Researcher: The target is a lipocalin-like domain-containing protein from Chitinophaga.

Target sequence: MKYLLLPVFLLICITACKKDNNTITDGASLPKQLNYLTGHWKSYASYYSFGGEPVWKPTENITYLTFNADGGYTNTGNSTYDHFELRATDVDTTLRIYKKGQQSDTAVFFISINENTLVLASRMCIEGCGDKYLREH

Starting minibinder: MAEFRAALRRSPRPYAEYRELIRPPRYQMSEREFLRRFEAILERHAGDSARLRRAFERMKRELA

Predicted complex (target, then binder):
């Protein structure tokens, strides 16, 4: 069960890289580690099925994510959560976001960190869904 | 999760609402919040969701 979500996510990422806007490249894949996640990210595209096969579309409402080295998190489109944690298992490393003091109420994402992009996807998306962000310097 | 997916795909009205619930960037919510919102979907469609309800309850236990 768990493994089916991982292959679907990987398949989506591979397909998206081949068929997306071609204006921005991901760059090399990076380890899912704090130092590569830390920084500022601008929304770029979303992956979702709009009645057919899932496709990448440009993000309609631009938002920004910030991941601070101390565990602070901000999202200009959603102020509900203010902290993050990378959680490594023997299968994968996931991104978890939550509100400080409410760690039982966490959002969990599969991620891909690349030189130029960050991809988030949720295990709650049975057909696949995600967002791609551009790294800002 | 396979049982939930199969049951949801067979339930057009709950499925349509589910798709809006997880439309990017809305899917970026806590698992507890997702479960709460999906429960509300089931309540709105109680008359035609017995299989989906069972699959949902099983999924909740798997996520716990």

Modeller: Every structure and binding effect discussed here is predicted by computation, not measured.

Researcher: What does the binder substitution p.Ala2Tyr do in round one?

Modeller: Predicted binding is weaker, so the starting design remains the current lead. Neither side chain at this helix 1 position holds a target contact. The cost may be indirect, as hydrogen bonds to target Glu127 and Tyr48 disappear.

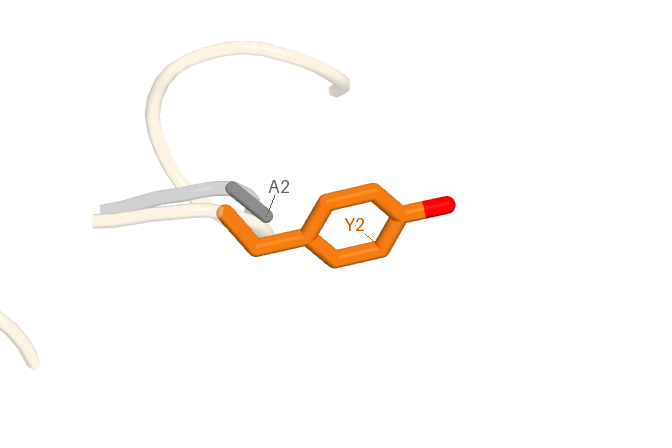
Close-up of p.Ala2Tyr, old side chain gray and new orange, with no target residue (otherwise blue) near enough to draw. Each close-up shows one of several predicted models, with close polar atoms joined by dashes; the discussion ignores those that don't recur across predictions.

Researcher: And p.Glu31Lys, in helix 3?

Modeller: Predicted binding is about the same, and the current lead stays. Glutamate pairs with target Arg123, rests against Val108 and shares a backbone hydrogen bond with Thr106. Lysine only grazes the target, so that salt bridge seems dispensable.

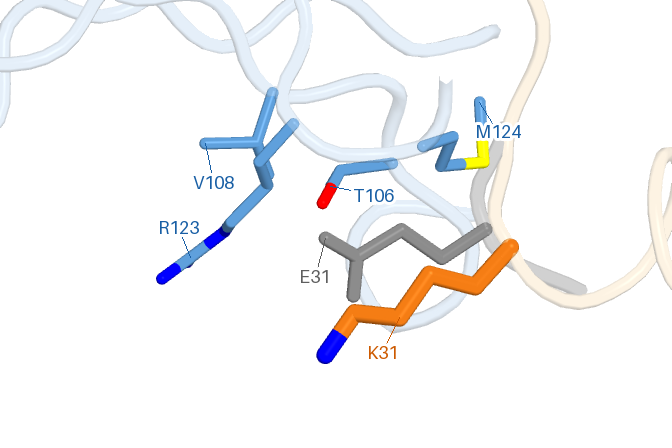
p.Glu31Lys beside target Thr106, Val108, Arg123 and Met124.

Researcher: What about p.Tyr18Ile with p.Gln28Arg?

Modeller: Together they weaken predicted binding. In helix 2, isoleucine cannot replace tyrosine's hydrogen bonds to the target backbone at Met124 and Ile126. In the following loop, arginine gives up glutamine's contacts with target Phe109, Asp131 and Tyr133. Either loss could be responsible.

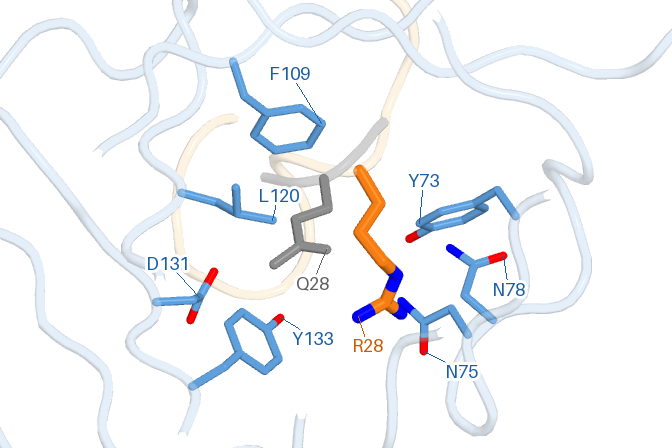
p.Gln28Arg with target Phe109, Asp131 and Tyr133.

Researcher: How do p.Pro24Gln and p.Arg32Tyr fare in round four?

Modeller: Predicted binding is far weaker. The loop proline lies against target Ser46 and Tyr48, whereas glutamine just brushes Tyr48. Tyrosine preserves arginine's contact with target Asp105. Losing the rigid proline may matter, but its effect is not isolated.

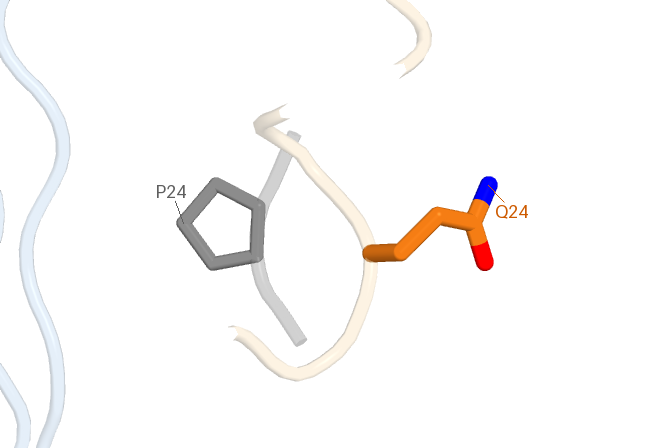
p.Pro24Gln, with the old binder laid onto the new pose.

Researcher: What happens with p.Glu31Leu?

Modeller: It makes predicted binding much weaker. Leucine meets target Met124 in place of Thr106, Val108 and Arg123. Since lysine also forfeits the salt bridge and is tolerated, this position may need a long polar side chain more than a particular charge.

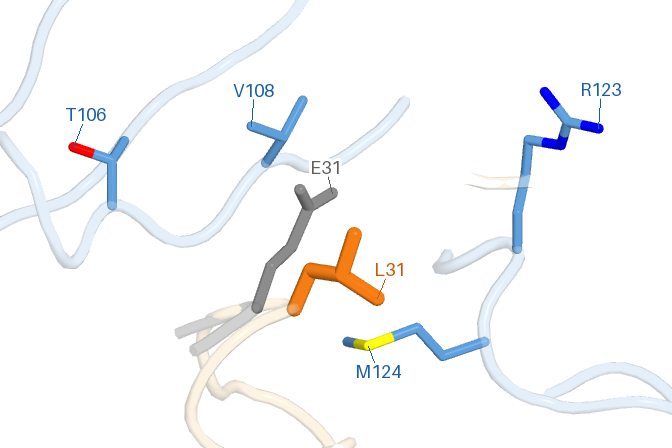
p.Glu31Leu near target Thr106, Val108, Arg123 and Met124.

Researcher: And p.Arg23Tyr, in helix 2?

Modeller: Binding is predicted to be weaker. Tyrosine retains target Tyr48 and trades Phe50 for a hydrogen bond to Lys57. Binder Arg19 loses its hydrogen bonds to target Tyr48 and Ser49, which may be the cost in this pose.

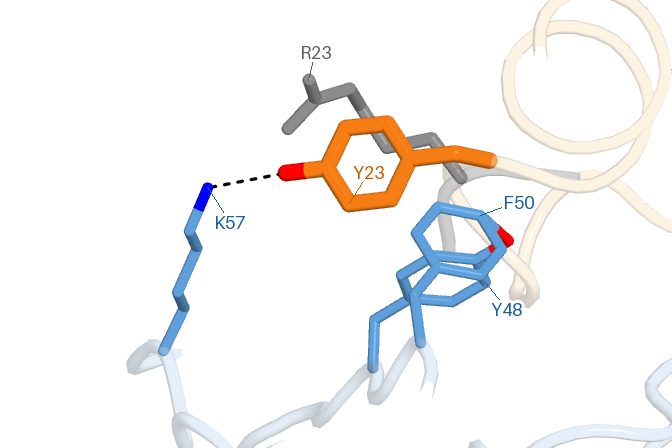
p.Arg23Tyr with target Tyr48, Phe50 and Lys57.

Researcher: What does p.Gln28Met do in round seven?

Modeller: Predicted binding weakens. Methionine still lies against target Phe109 but lacks the amide that hydrogen-bonds to Asp131 and Tyr133. Hydrophobic contact and a new backbone bond to target Tyr81 apparently do not compensate.

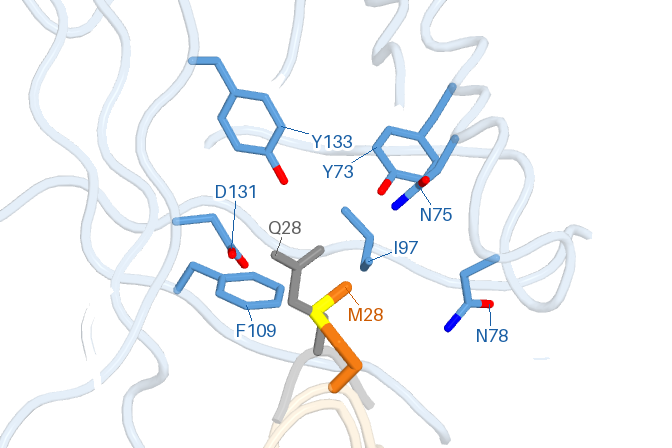
p.Gln28Met beside target Phe109, Asp131 and Tyr133.

Researcher: And its loop neighbor, p.Met29Arg?

Modeller: The prediction is weaker binding. Both side chains merely skim target Tyr81 and Ala107, so their own contacts do not explain it.

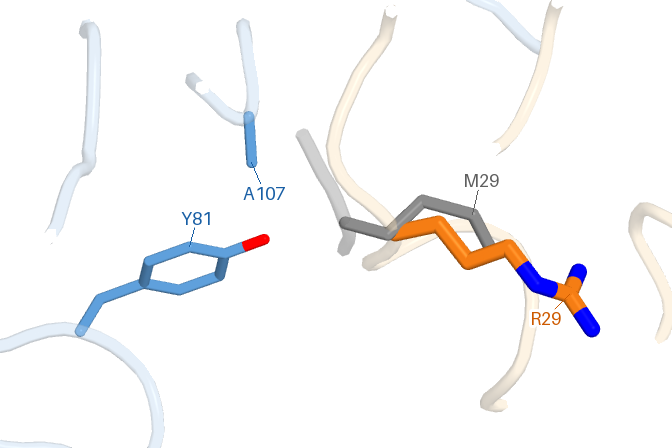
p.Met29Arg near target Tyr81 and Ala107.

Researcher: What comes of p.Ser30Glu with p.Arg32Gln?

Modeller: Weaker predicted binding. Glutamate loses the loop serine's hydrogen bonds to target Tyr81 and Asp105, and glutamine loses arginine's contact with Asp105. Adding negative charge and removing positive charge beside an aspartate could both hurt.

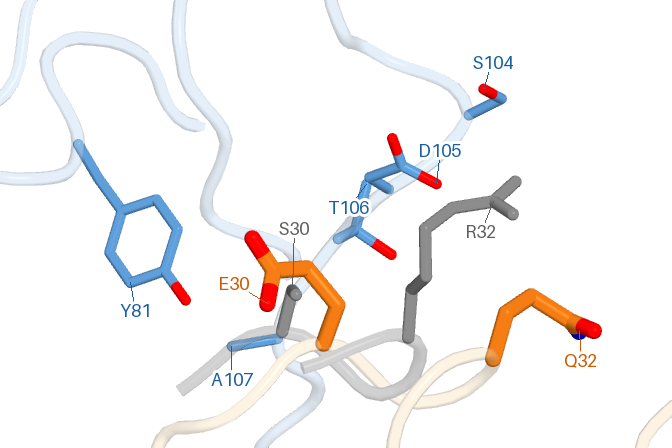
p.Ser30Glu and p.Arg32Gln with target Tyr81, Ser104, Asp105 and Thr106.

Researcher: How about p.Arg5Asp and p.Arg9Lys in round ten?

Modeller: Predicted binding is far weaker, and the binder cannot be placed reliably. In helix 1 of the current lead, Arg5 hydrogen-bonds to the backbone of target Ile126, and Arg9 pairs with target Glu127. Aspartate might repel that glutamate, though the new contacts are unknown.

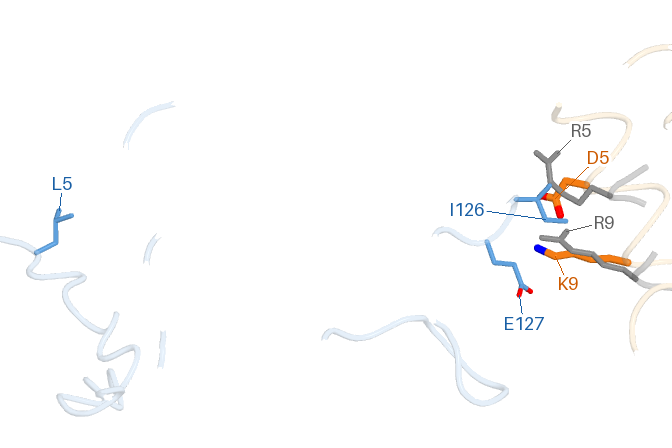
p.Arg5Asp and p.Arg9Lys with target Leu5, Ile126 and Glu127.

Researcher: And p.Gln28Asp with p.Glu62Thr?

Modeller: The pair gives weaker predicted binding. The shorter aspartate engages target Asn78 and Tyr81 instead of Phe109, Asp131 and Tyr133, perhaps repelled by Asp131. Binder position 62, in helix 3, has no stable target contact either way, but could still contribute.

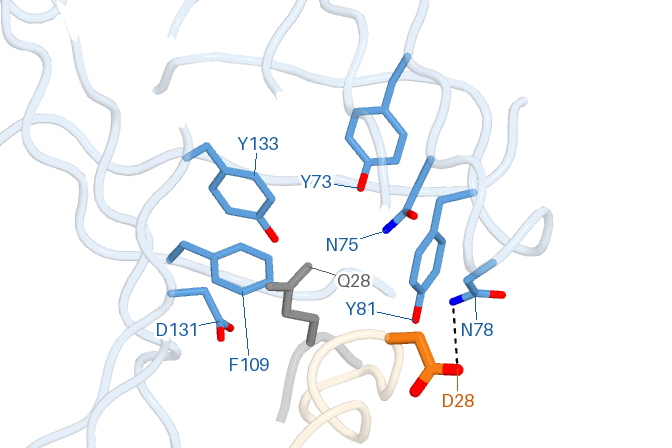
p.Gln28Asp among target Asn78, Tyr81, Phe109, Asp131 and Tyr133.

Researcher: What about p.Gln28Gly?

Modeller: Modelled binding is weaker. Glycine has no side chain to reach target Phe109, Asp131 or Tyr133, and only brushes Asn78 and Tyr81. This suggests that glutamine's combination of reach and hydrogen bonding suits this pose.

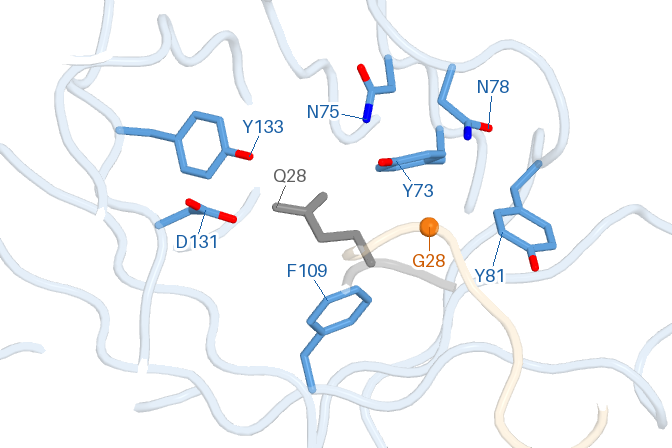
p.Gln28Gly with target Asn78, Tyr81, Phe109, Asp131 and Tyr133.

Researcher: How does p.Ser30Trp fare in round thirteen?

Modeller: Predicted binding becomes much weaker, with no dependable arrangement of the complex. Serine fits against target Asp105 and Thr106 and hydrogen-bonds to Asp105. A bulky indole probably cannot fit the same way.

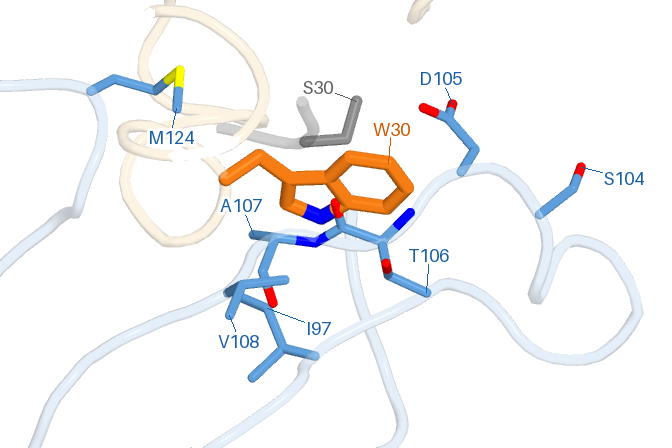
p.Ser30Trp laid onto the earlier pose, with target Asp105, Thr106 and Ala107.

Researcher: And p.Tyr15Arg together with p.Glu31Ala?

Modeller: Far weaker binding is predicted, and the binder's placement is uncertain. The substitutions remove the helix 2 tyrosine that hydrogen-bonds to target Glu127 and the long polar side chain facing target Arg123. Their effects cannot be separated.

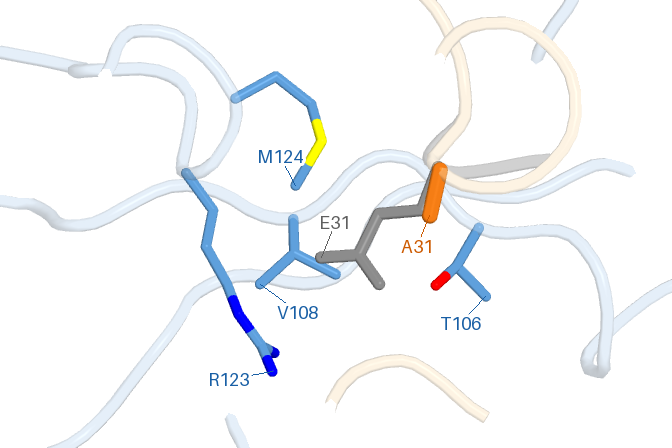
p.Glu31Ala beside target Thr106, Val108, Arg123 and Met124.

Researcher: What follows from p.Arg19Glu and p.Gln28Lys?

Modeller: Predicted binding is much weaker. In helix 2, glutamate touches target Phe50, but the hydrogen bonds to Tyr48 and Ser49 are gone. Lysine keeps target Phe109 and forms a salt bridge with Asp131 while losing Tyr133. The new charge pair evidently does not offset the losses.

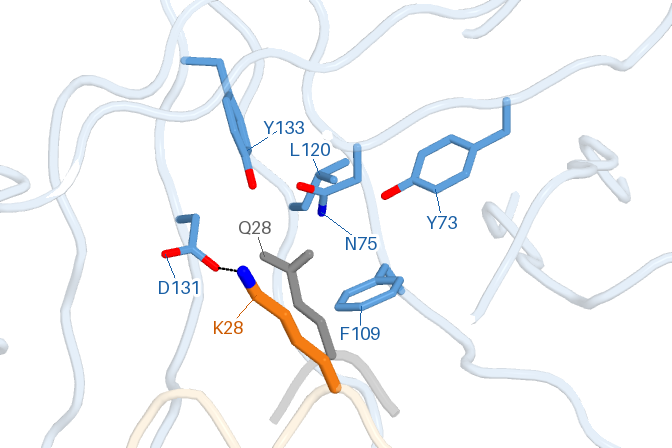
p.Gln28Lys near target Phe109, Asp131 and Tyr133.

Researcher: And p.Arg19Gln with p.Pro24Leu in round sixteen?

Modeller: They weaken predicted binding, so the starting design is still the current lead. Glutamine exchanges the hydrogen bonds to target Tyr48 and Ser49 for contact with Phe50. Leucine loses proline's fit against target Ser46 and scarcely reaches Tyr48. Both may loosen the hold on that stretch.

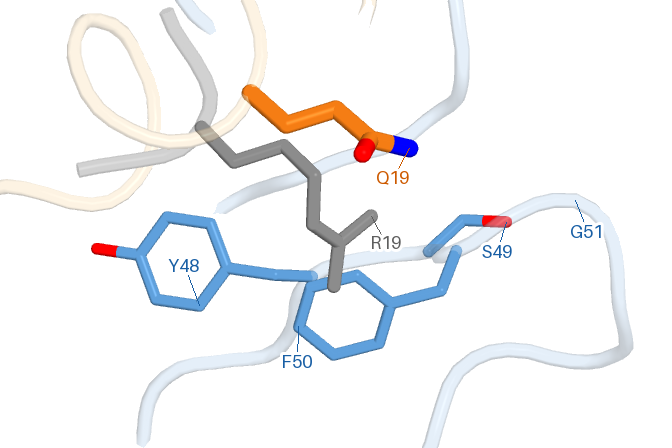
p.Arg19Gln with target Tyr48, Ser49, Phe50 and Gly51.

Researcher: What does p.Pro25Arg do, in the loop?

Modeller: Predicted binding is stronger, and this becomes the current lead. Proline only grazes target Asp131, and arginine has no lasting target contact, but the pose shifts. Binder Met1 gains contact with target Ile126 and binder Tyr15 settles against target Glu127. Binder Ile22 moves from target Cys125 to Met124, while binder Arg19 loses its hydrogen bonds. Removing proline's backbone constraint may let the binder reseat.

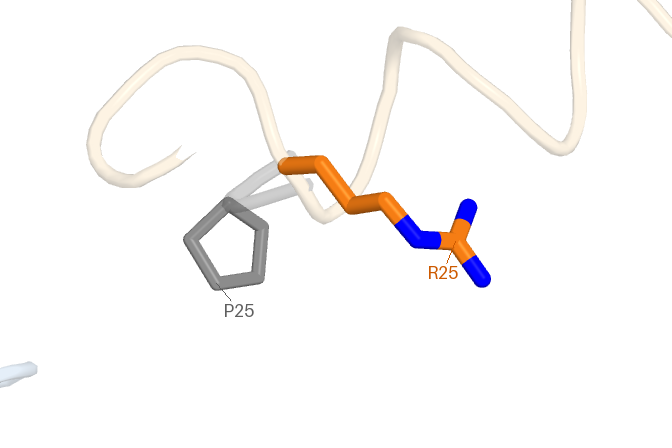
p.Pro25Arg, with the old binder laid onto the new pose.

Researcher: On that background, what about p.Arg23Tyr and p.Arg32Asn?

Modeller: They give stronger predicted binding, and both join the current lead. Binder Arg23 has no stable target contact in the shifted pose, whereas tyrosine rests against target Tyr48. Asparagine turns a glancing contact with target Asp105 into a hydrogen bond. The same tyrosine weakens predicted binding in round six, so the new pose, the asparagine or both may account for the difference.

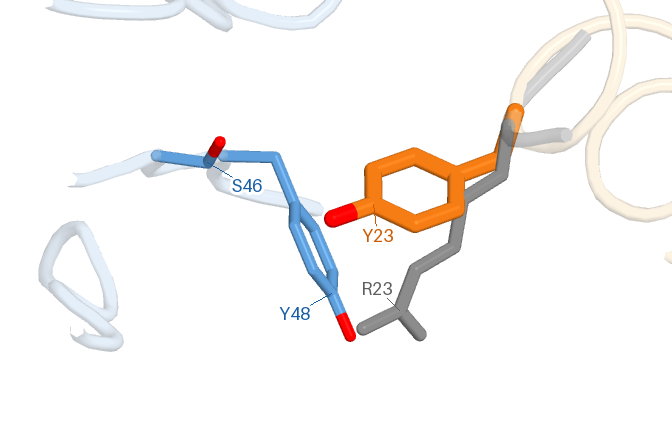
p.Arg23Tyr beside target Ser46 and Tyr48.

Researcher: And p.Arg5Met with p.Ser30Met?

Modeller: Predicted binding is far weaker, and neither is kept. Binder Met5 preserves arginine's contacts with target Ile126 and Glu127. Binder Met30 adds contact with target Ala107 but loses serine's hydrogen bonds to target Tyr81 and Asp105. That fits a need for a small polar residue, although losing the charge of binder Arg5 could also matter.

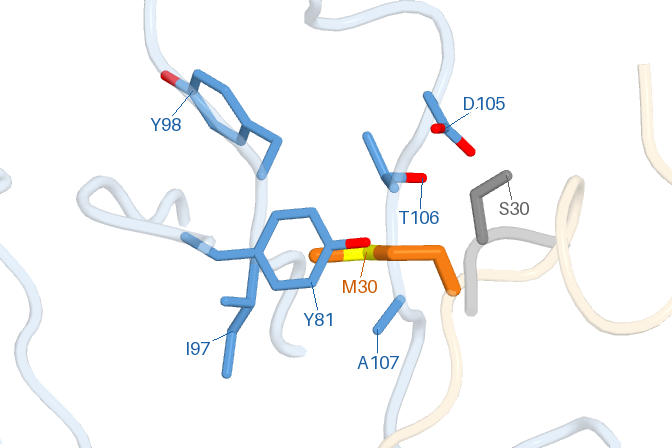
p.Ser30Met with target Tyr81, Asp105, Thr106 and Ala107.

Researcher: Which design is best overall?

Modeller: The one carrying p.Arg23Tyr, p.Pro25Arg and p.Arg32Asn. Its predicted binding is far stronger than the starting design's, and its interface is modelled with confidence.

Final sequence: MAEFRAALRRSPRPYAEYRELIYPRRYQMSENEFLRRFEAILERHAGDSARLRRAFERMKRELA

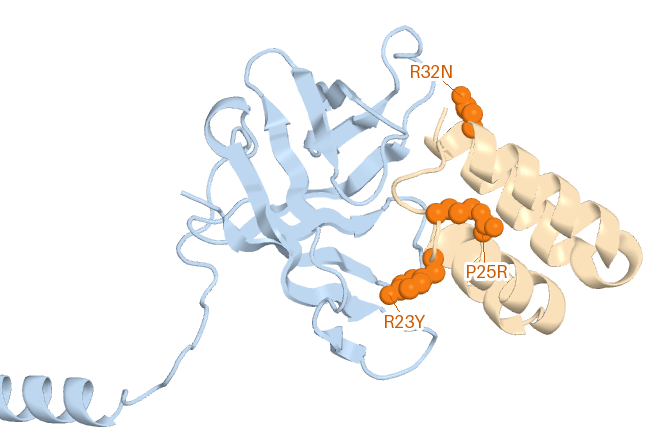
The final complex, target pale blue and binder pale orange, with side chains that differ from the start as orange spheres.

Researcher: What does this target want from a binder?

Modeller: The predictions favor covering the target loop from Met124 to Glu127. Binder Met1, Phe4, Arg5 and Tyr18 surround target Ile126, with the tyrosine also hydrogen-bonding to the loop's backbone. Hydrophobic binder Ile22 and Phe34 meet target Met124, and binder Arg9 supplies a positive partner for target Glu127.

On the target's strands, the favored design uses aromatics: binder Tyr23 against target Tyr48, and binder Tyr27 against target Phe109 and Leu120, with hydrogen bonds to Asp131 and Tyr133. Binder Arg26 also pairs with target Asp131. Several of these positions are never varied, so their importance is inferred from contacts.

Near target Asp105, the predictions favor compact hydrogen-bonding residues, binder Ser30 and Asn32, with a long polar side chain of either charge between them. They prefer arginine to proline at binder position 25. Glutamine is favored at position 28 in the starting pose, though it ends up against target Asn78. They argue against bulk at binder position 30, leucine at 31 and, less certainly, new acidic residues beside the target's carboxylates.